User: A tryptophan sits in a helix of this target site, alongside a run of methionine and leucines. The target is the DNA binding domain of an excisionase family protein from Faecalibacterium, and the binder is a nanobody, numbered sequentially along its chain.

Target sequence: MIIHEEPSPNSVSSPVSTAKDSRCYTVEDLMEMLLLSRPTVYRLLKQNEFRWFKVSGAYRISKASFEAWLNDGTVERNPAV

Starting nanobody: QVQLVETGGGSVQAGDSLTLSCAASERISRINTVGWYRQVPGKEREPVAALIIARGATNYADSVEGRFTISRDNAKNTMYLRMSSLKPEDTAVYYCAAIRRDPFGEYQIYWGQGTQVTVSS

Predicted structure:
Amino acid sequence: MIIHEEPSPNSVSSPVSTAKDSRCYTVEDLMEMLLLSRPTVYRLLKQNEFRWFKVSGAYRISKASFEAWLNDGTVERNPAV
Amino acid sequence: QVQLVETGGGSVQAGDSLTLSCAASERISRINTVGWYRQVPGKEREPVAALIIARGATNYADSVEGRFTISRDNAKNTMYLRMSSLKPEDTAVYYCAAIRRDPFGEYQIYWGQGTQVTVSS
């Protein structure tokens, strides 16, 4: 595990990612990130709008594909960036 | 950081309407997802409504579909849950929640303190 030294935390409460593969989210991650029930997340996965696959019965959702989907539409910019 | 404050809860009769408000301390443009949960004592929090801001997509629990509407007013930095045709089973503490991407690219969840909604038959 590579440990990042953070110079000043922004007082965030908790991370939502707990995937064993750092490039994938779990169903539980999506439940937290999208504020959805588990059955609703399964329905979303069936729409196949972002990449996912199963490994030994566990869902693994591509972080890159999912984040692109999540931000698709009107991308809001921070003017100071 | 984002601070969330719920208002608008109270006691009403079955069939009445209420609108809950959730004020955020910074503009919603840095918040990816907003939503509402509710909790009945002795049970886990359950999702009620969610809005994915960039996509404009909404989702509702089956038990509230057609009766509740999530929305936001970007100018007031406020999110709403409009609840109509209230039933006694809607009695719960309602929490707003927001998902924000921090400066390191991690997604974080923020909760409000909750507001009680009580629906009498």

How do they fit together?

Advisor: Structures and outcomes here all come from computer prediction, with nothing measured in a lab. The nanobody's CDR loops and part of its framework cover the target's hydrophobic M33, L34, L35 and L36. CDR2 also reaches the tryptophan, W69, which has acidic E49 and D72 nearby. Each step mutates the best design so far and is compared with it.

User: The first step makes D102E and Y107R in the nanobody's CDR3. D102 has no steady contact, while Y107 rests against the target's M33, E67 and L70. What happens?

Advisor: The pair is predicted to be neutral, so the starting design stays. E102 finds no partner, while R107 keeps M33 and forms a salt bridge with E67. The pose shifts, adding contacts with A80 and V81 in the target's tail but losing some with W69 and N71. These gains and losses may cancel.

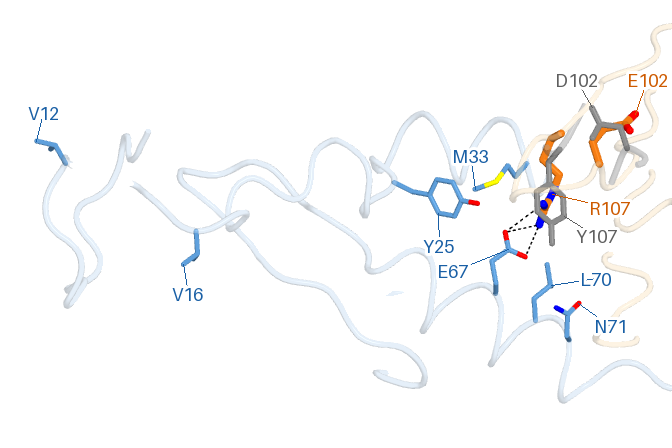
Y107R and D102E near target M33, E67 and L70, with old side chains gray, new ones orange and target residues blue. Here and below, any dashes link polar atoms that lie close in one sampled model; the text counts only contacts that most of the models share.

User: A54 in CDR2 lies against the target's N71. What does A54S do?

Advisor: Predicted affinity falls, and alanine stays. The serine hydrogen bonds to the target's L70 backbone and binder Y107 gains a bond to E67, but binder I52 loses touch with W69. The new hydroxyl may not repay the cost of shedding its water.

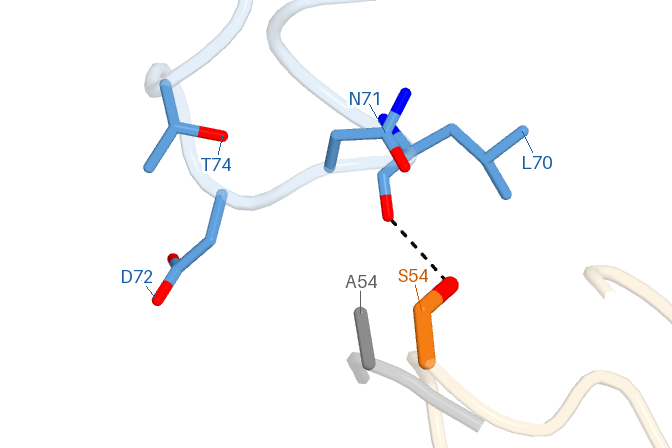
A54S beside target L70, N71 and D72.

User: Next come R55M in CDR2 and Y107N. R55 forms salt bridges with the target's E49 and D72, lies against W69 and hydrogen bonds to its backbone. Y107 touches M33, E67 and L70.

Advisor: Computed binding goes down sharply, and both mutations are dropped. No reliable pose emerges. Methionine lacks arginine's charge and asparagine lacks tyrosine's broad ring, so either loss could contribute.

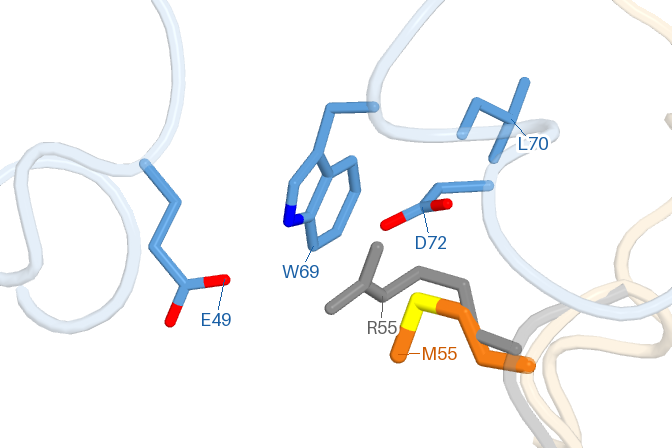
R55M with target E49, W69, L70 and D72.

User: What about V34F in CDR1 with D102T? V34 only grazes the target's L35, and D102 has no lasting partner.

Advisor: This variant ranks lower and is set aside. F34 still only grazes L35, T102 gains nothing, and binder I52 loses its contact with W69. The larger ring might disturb the nanobody's own packing, but the contacts do not show which mutation is responsible.

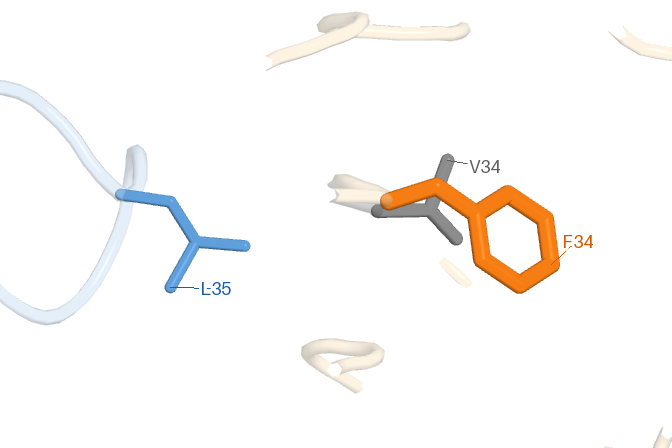
V34F near target L35.

User: T33 in CDR1 hydrogen bonds to the target's M33 backbone and sits against L34 and L35. How does T33G fare?

Advisor: It is predicted to be strongly deleterious, so threonine stays. The complex has no dependable pose. Removing the side chain probably leaves a gap over the leucines and may loosen the loop.

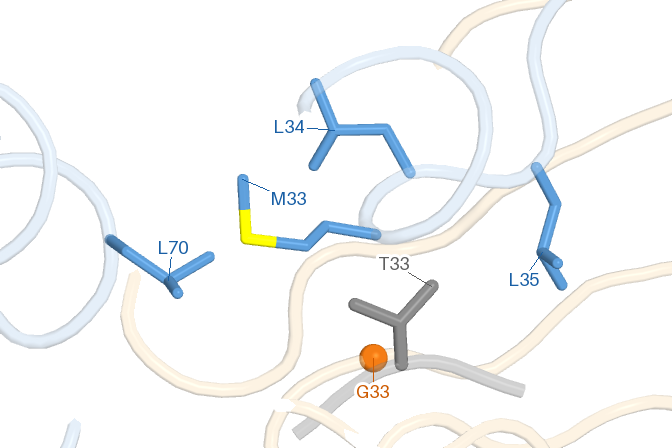
T33G with target M33, L34, L35 and L70.

User: N59 in CDR2 touches the target's L36. And N59L?

Advisor: Predicted affinity decreases, and the mutation is discarded. L59 still touches L36, but the pose moves and binder A50 loses L35. New contacts appear, including a salt bridge from binder D62 to target R43, yet they apparently do not compensate. Pairing two leucines seems to be of little use if the surrounding fit changes.

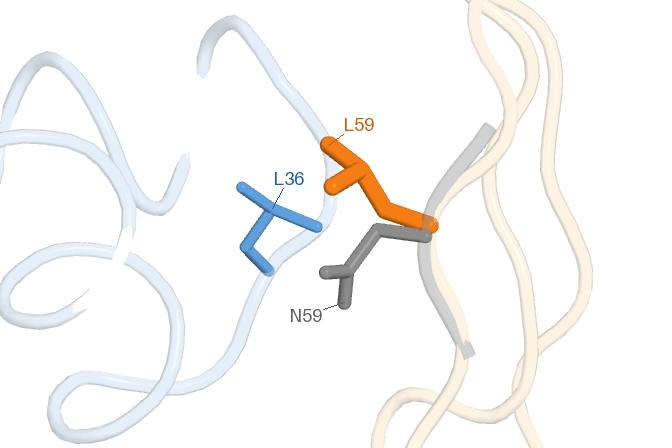
N59L beside target L36.

User: Now R55I alone, replacing the arginine that engages the target's E49, D72 and W69?

Advisor: Predicted affinity falls steeply, with no trustworthy pose, so the starting design remains the best so far. Isoleucine is shorter and uncharged, and its side chain cannot donate hydrogen bonds. This corner of the target probably needs arginine's reach and polar tip as well as hydrophobic contact.

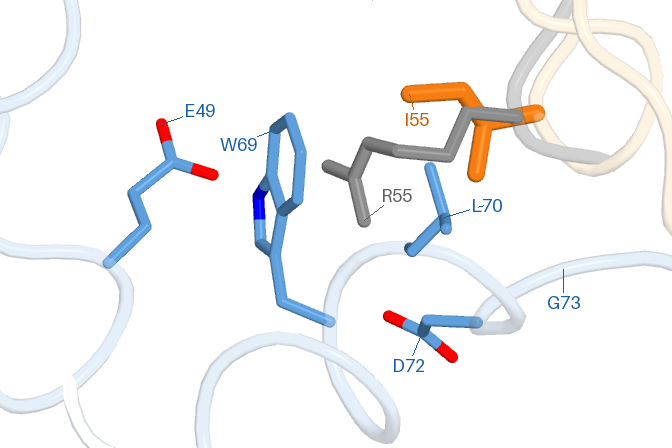
R55I with target E49, W69 and D72.

User: R101 in CDR3 just brushes the target's E67. What comes of R101L?

Advisor: Computed binding goes up, making this the best design so far. L101 settles against E67 and the pose shifts. Binder Y107 leaves E67 and L70, while binder A24, R27 and I28 pick up the target's A80 and V81. The arginine had no steady salt bridge to lose, and a compact nonpolar side chain may fit better beside the carbon stem of E67.

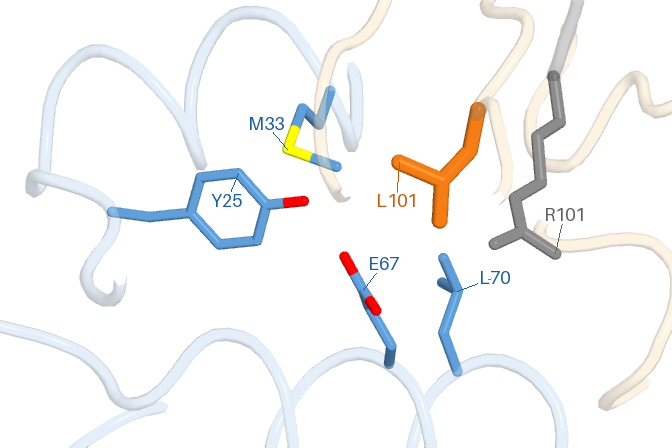
R101L among target Y25, M33, E67 and L70.

User: On that design, R55 pairs with the target's E49, bonds to the W69 backbone and rests on W69 and L70. G105 in CDR3 hydrogen bonds through its backbone to target Y25 and K63. What do R55F and G105I do together?

Advisor: They rank far lower, and neither is kept. No convincing pose is found. An aromatic ring cannot replace arginine's polar bonds, which is a likely cause given the R55I result, though isoleucine could also strain the loop at 105.

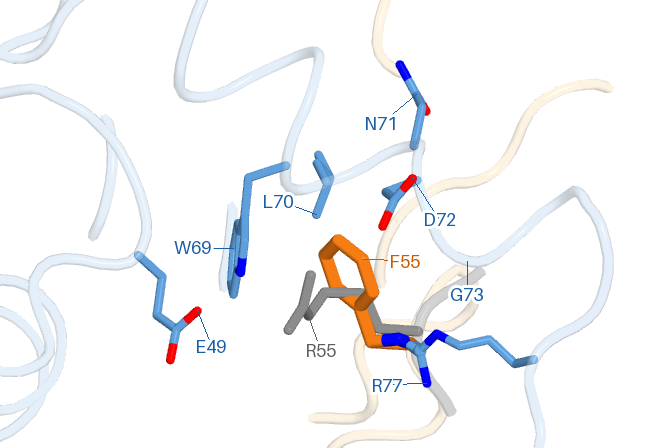
R55F with target E49, W69, L70 and D72.

User: N32 in CDR1 touches the target's L70 and hydrogen bonds to N71. Does N32R change anything?

Advisor: Predicted affinity is about the same, and asparagine stays. R32 preserves both interactions and also lies along N71, while the binder's contacts with A80 and V81 disappear. The position seems to accept either side chain as a hydrogen bond partner, and the tail contacts look dispensable.

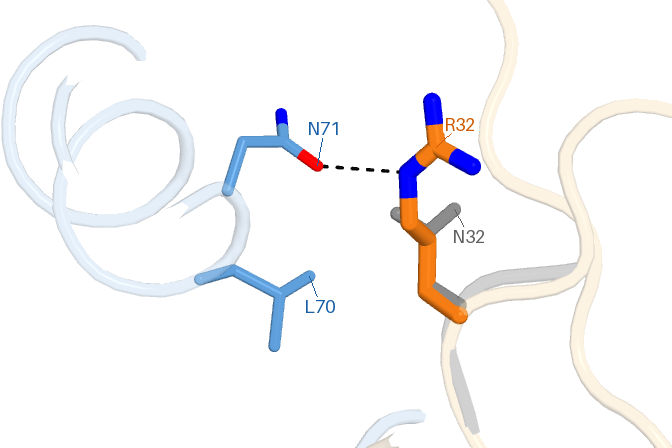
N32R beside target L70 and N71.

User: What does R55I do with L101 in place, when the arginine meets the target's E49, W69 and L70?

Advisor: Again computed binding goes down sharply, leaving no credible pose, and arginine is retained. The same result in two backgrounds supports the idea that its salt bridge and backbone hydrogen bond anchor the interface.

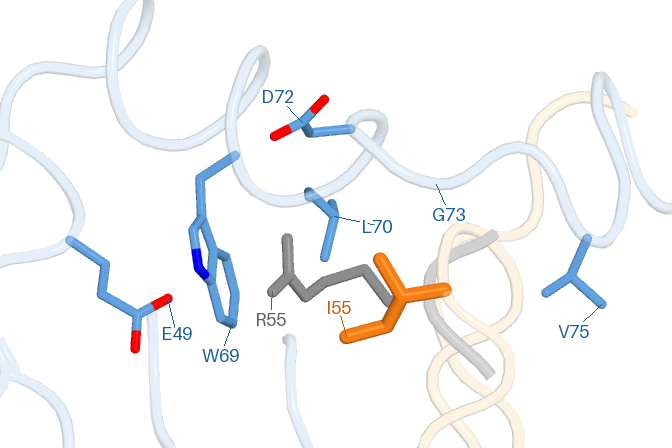
R55I with target E49, W69, L70 and V75.

User: And G105R, where the glycine's backbone bonds to the target's Y25 and K63?

Advisor: That is predicted to be neutral and is not carried forward. R105 keeps the backbone bond to K63 but loses the one to Y25. A large side chain can evidently fit here, perhaps because the contact runs through the main chain.

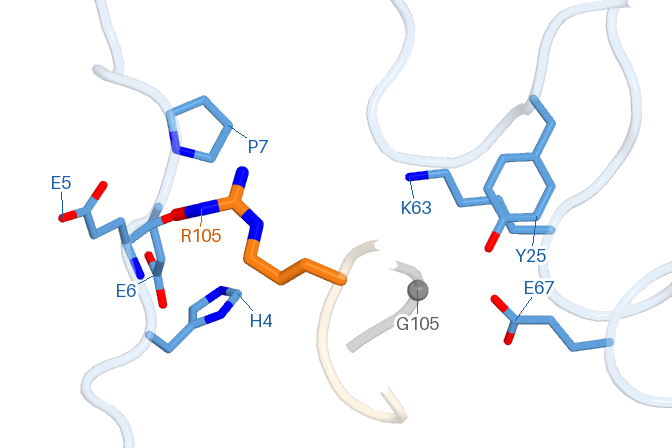
G105R near target Y25, K63 and E67.

User: Binder T33 now touches the target's M33, L34 and L35, and still bonds to the M33 backbone. How about T33V?

Advisor: Predicted affinity increases, and V33 joins L101 in the best design so far. Valine keeps L34 and L35 but gives up M33, hydrogen bond included, and binder I28 loses V81. It has nearly threonine's shape, with a methyl in place of the hydroxyl. Taken with T33G, this suggests that filling the space against the leucines matters more than the polar bond.

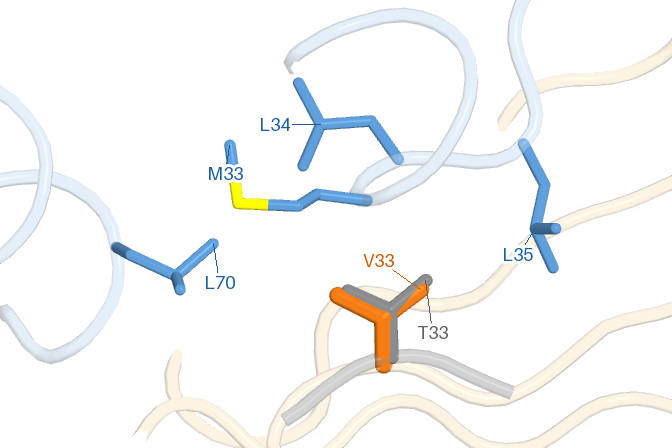
T33V with target M33, L34 and L35.

User: Next are A50M in CDR2 and I99V in CDR3. A50 touches the target's L35, and I99 touches M33 and L35.

Advisor: The pair is predicted to be beneficial and becomes part of the best design so far. M50 reaches L34 and L36 instead of L35, while the smaller V99 keeps both of isoleucine's partners. Flexible methionine may cover the leucine patch more fully, but neither mutation is tested alone, so the credit cannot be divided.

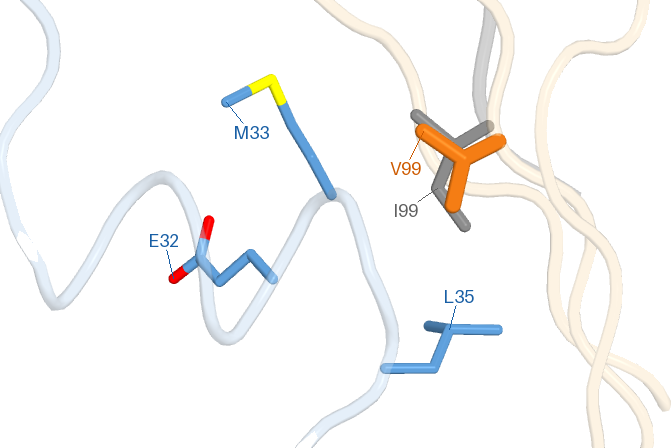
I99V near target E32, M33 and L35.

User: R30 in CDR1 makes no steady contact with the target. What is the effect of R30S?

Advisor: Computed binding holds level, and R30 stays. Serine finds no partner either, so the position probably contributes little to the interface.

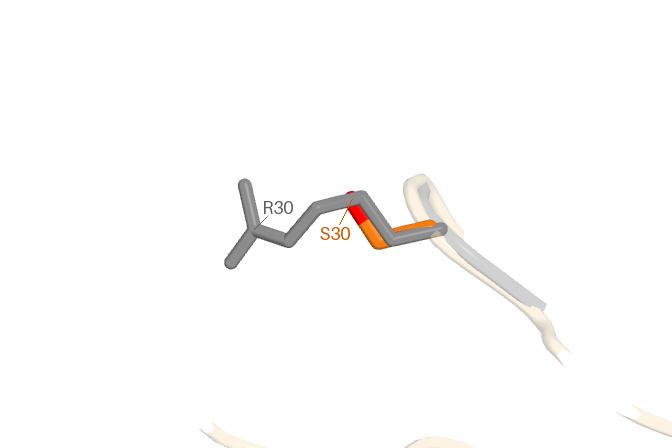
R30S, with no target residue close enough to draw.

User: G56 in CDR2 also lacks a steady contact. What about G56I?

Advisor: It ranks about the same and is not adopted. I56 touches R77 in the target's tail, but a contact at this edge seems to add little.

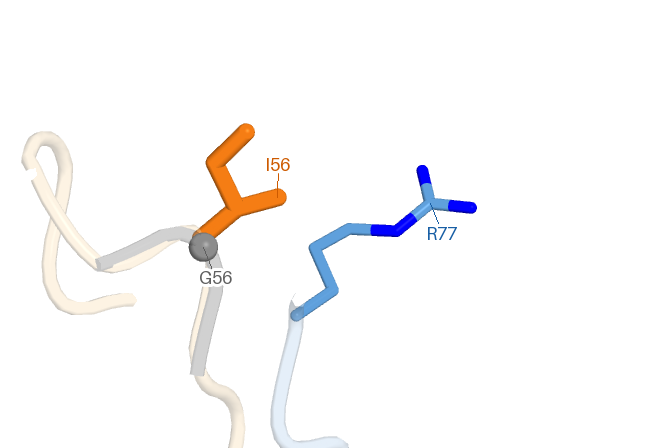
G56I beside target R77.

User: Which design comes out best overall?

Advisor: The one carrying T33V, A50M, I99V and R101L. Its predicted affinity is far higher than the start's, and its interface is modelled with confidence, though whether it really binds is unknown.

Final nanobody: QVQLVETGGGSVQAGDSLTLSCAASERISRINVVGWYRQVPGKEREPVAMLIIARGATNYADSVEGRFTISRDNAKNTMYLRMSSLKPEDTAVYYCAAVRLDPFGEYQIYWGQGTQVTVSS

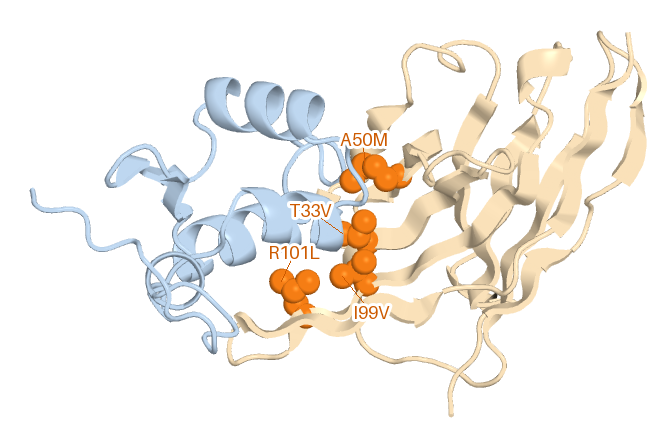
The final complex, with the target pale blue, the binder pale orange and the mutated side chains as orange spheres.

User: So what does this target want from a binder?

Advisor: The predictions favor a close nonpolar fit over the target's M33 to L36. Binder V33, M50 and V99 supply it, along with Y37, P47, I52 and A97, which were never varied. Valine is preferred at 33, and leucine does better than arginine at 101, where it ends up against target M33, E67 and L70.

They also favor arginine at binder position 55, pairing with target E49 and holding W69 through both packing and a backbone hydrogen bond. Around the rim, binder N32 bonds to N71, the G105 backbone to Y25 and K63, and Y107 to D29 and E32. Binder positions 30, 32, 56 and 105 each tolerate the single substitution tried there.

The predictions argue most strongly against a nonpolar replacement for R55 or glycine at 33, and also against serine at 54 and leucine at 59. An extra hydrogen bond or a touch on the target's tail does not by itself raise predicted affinity.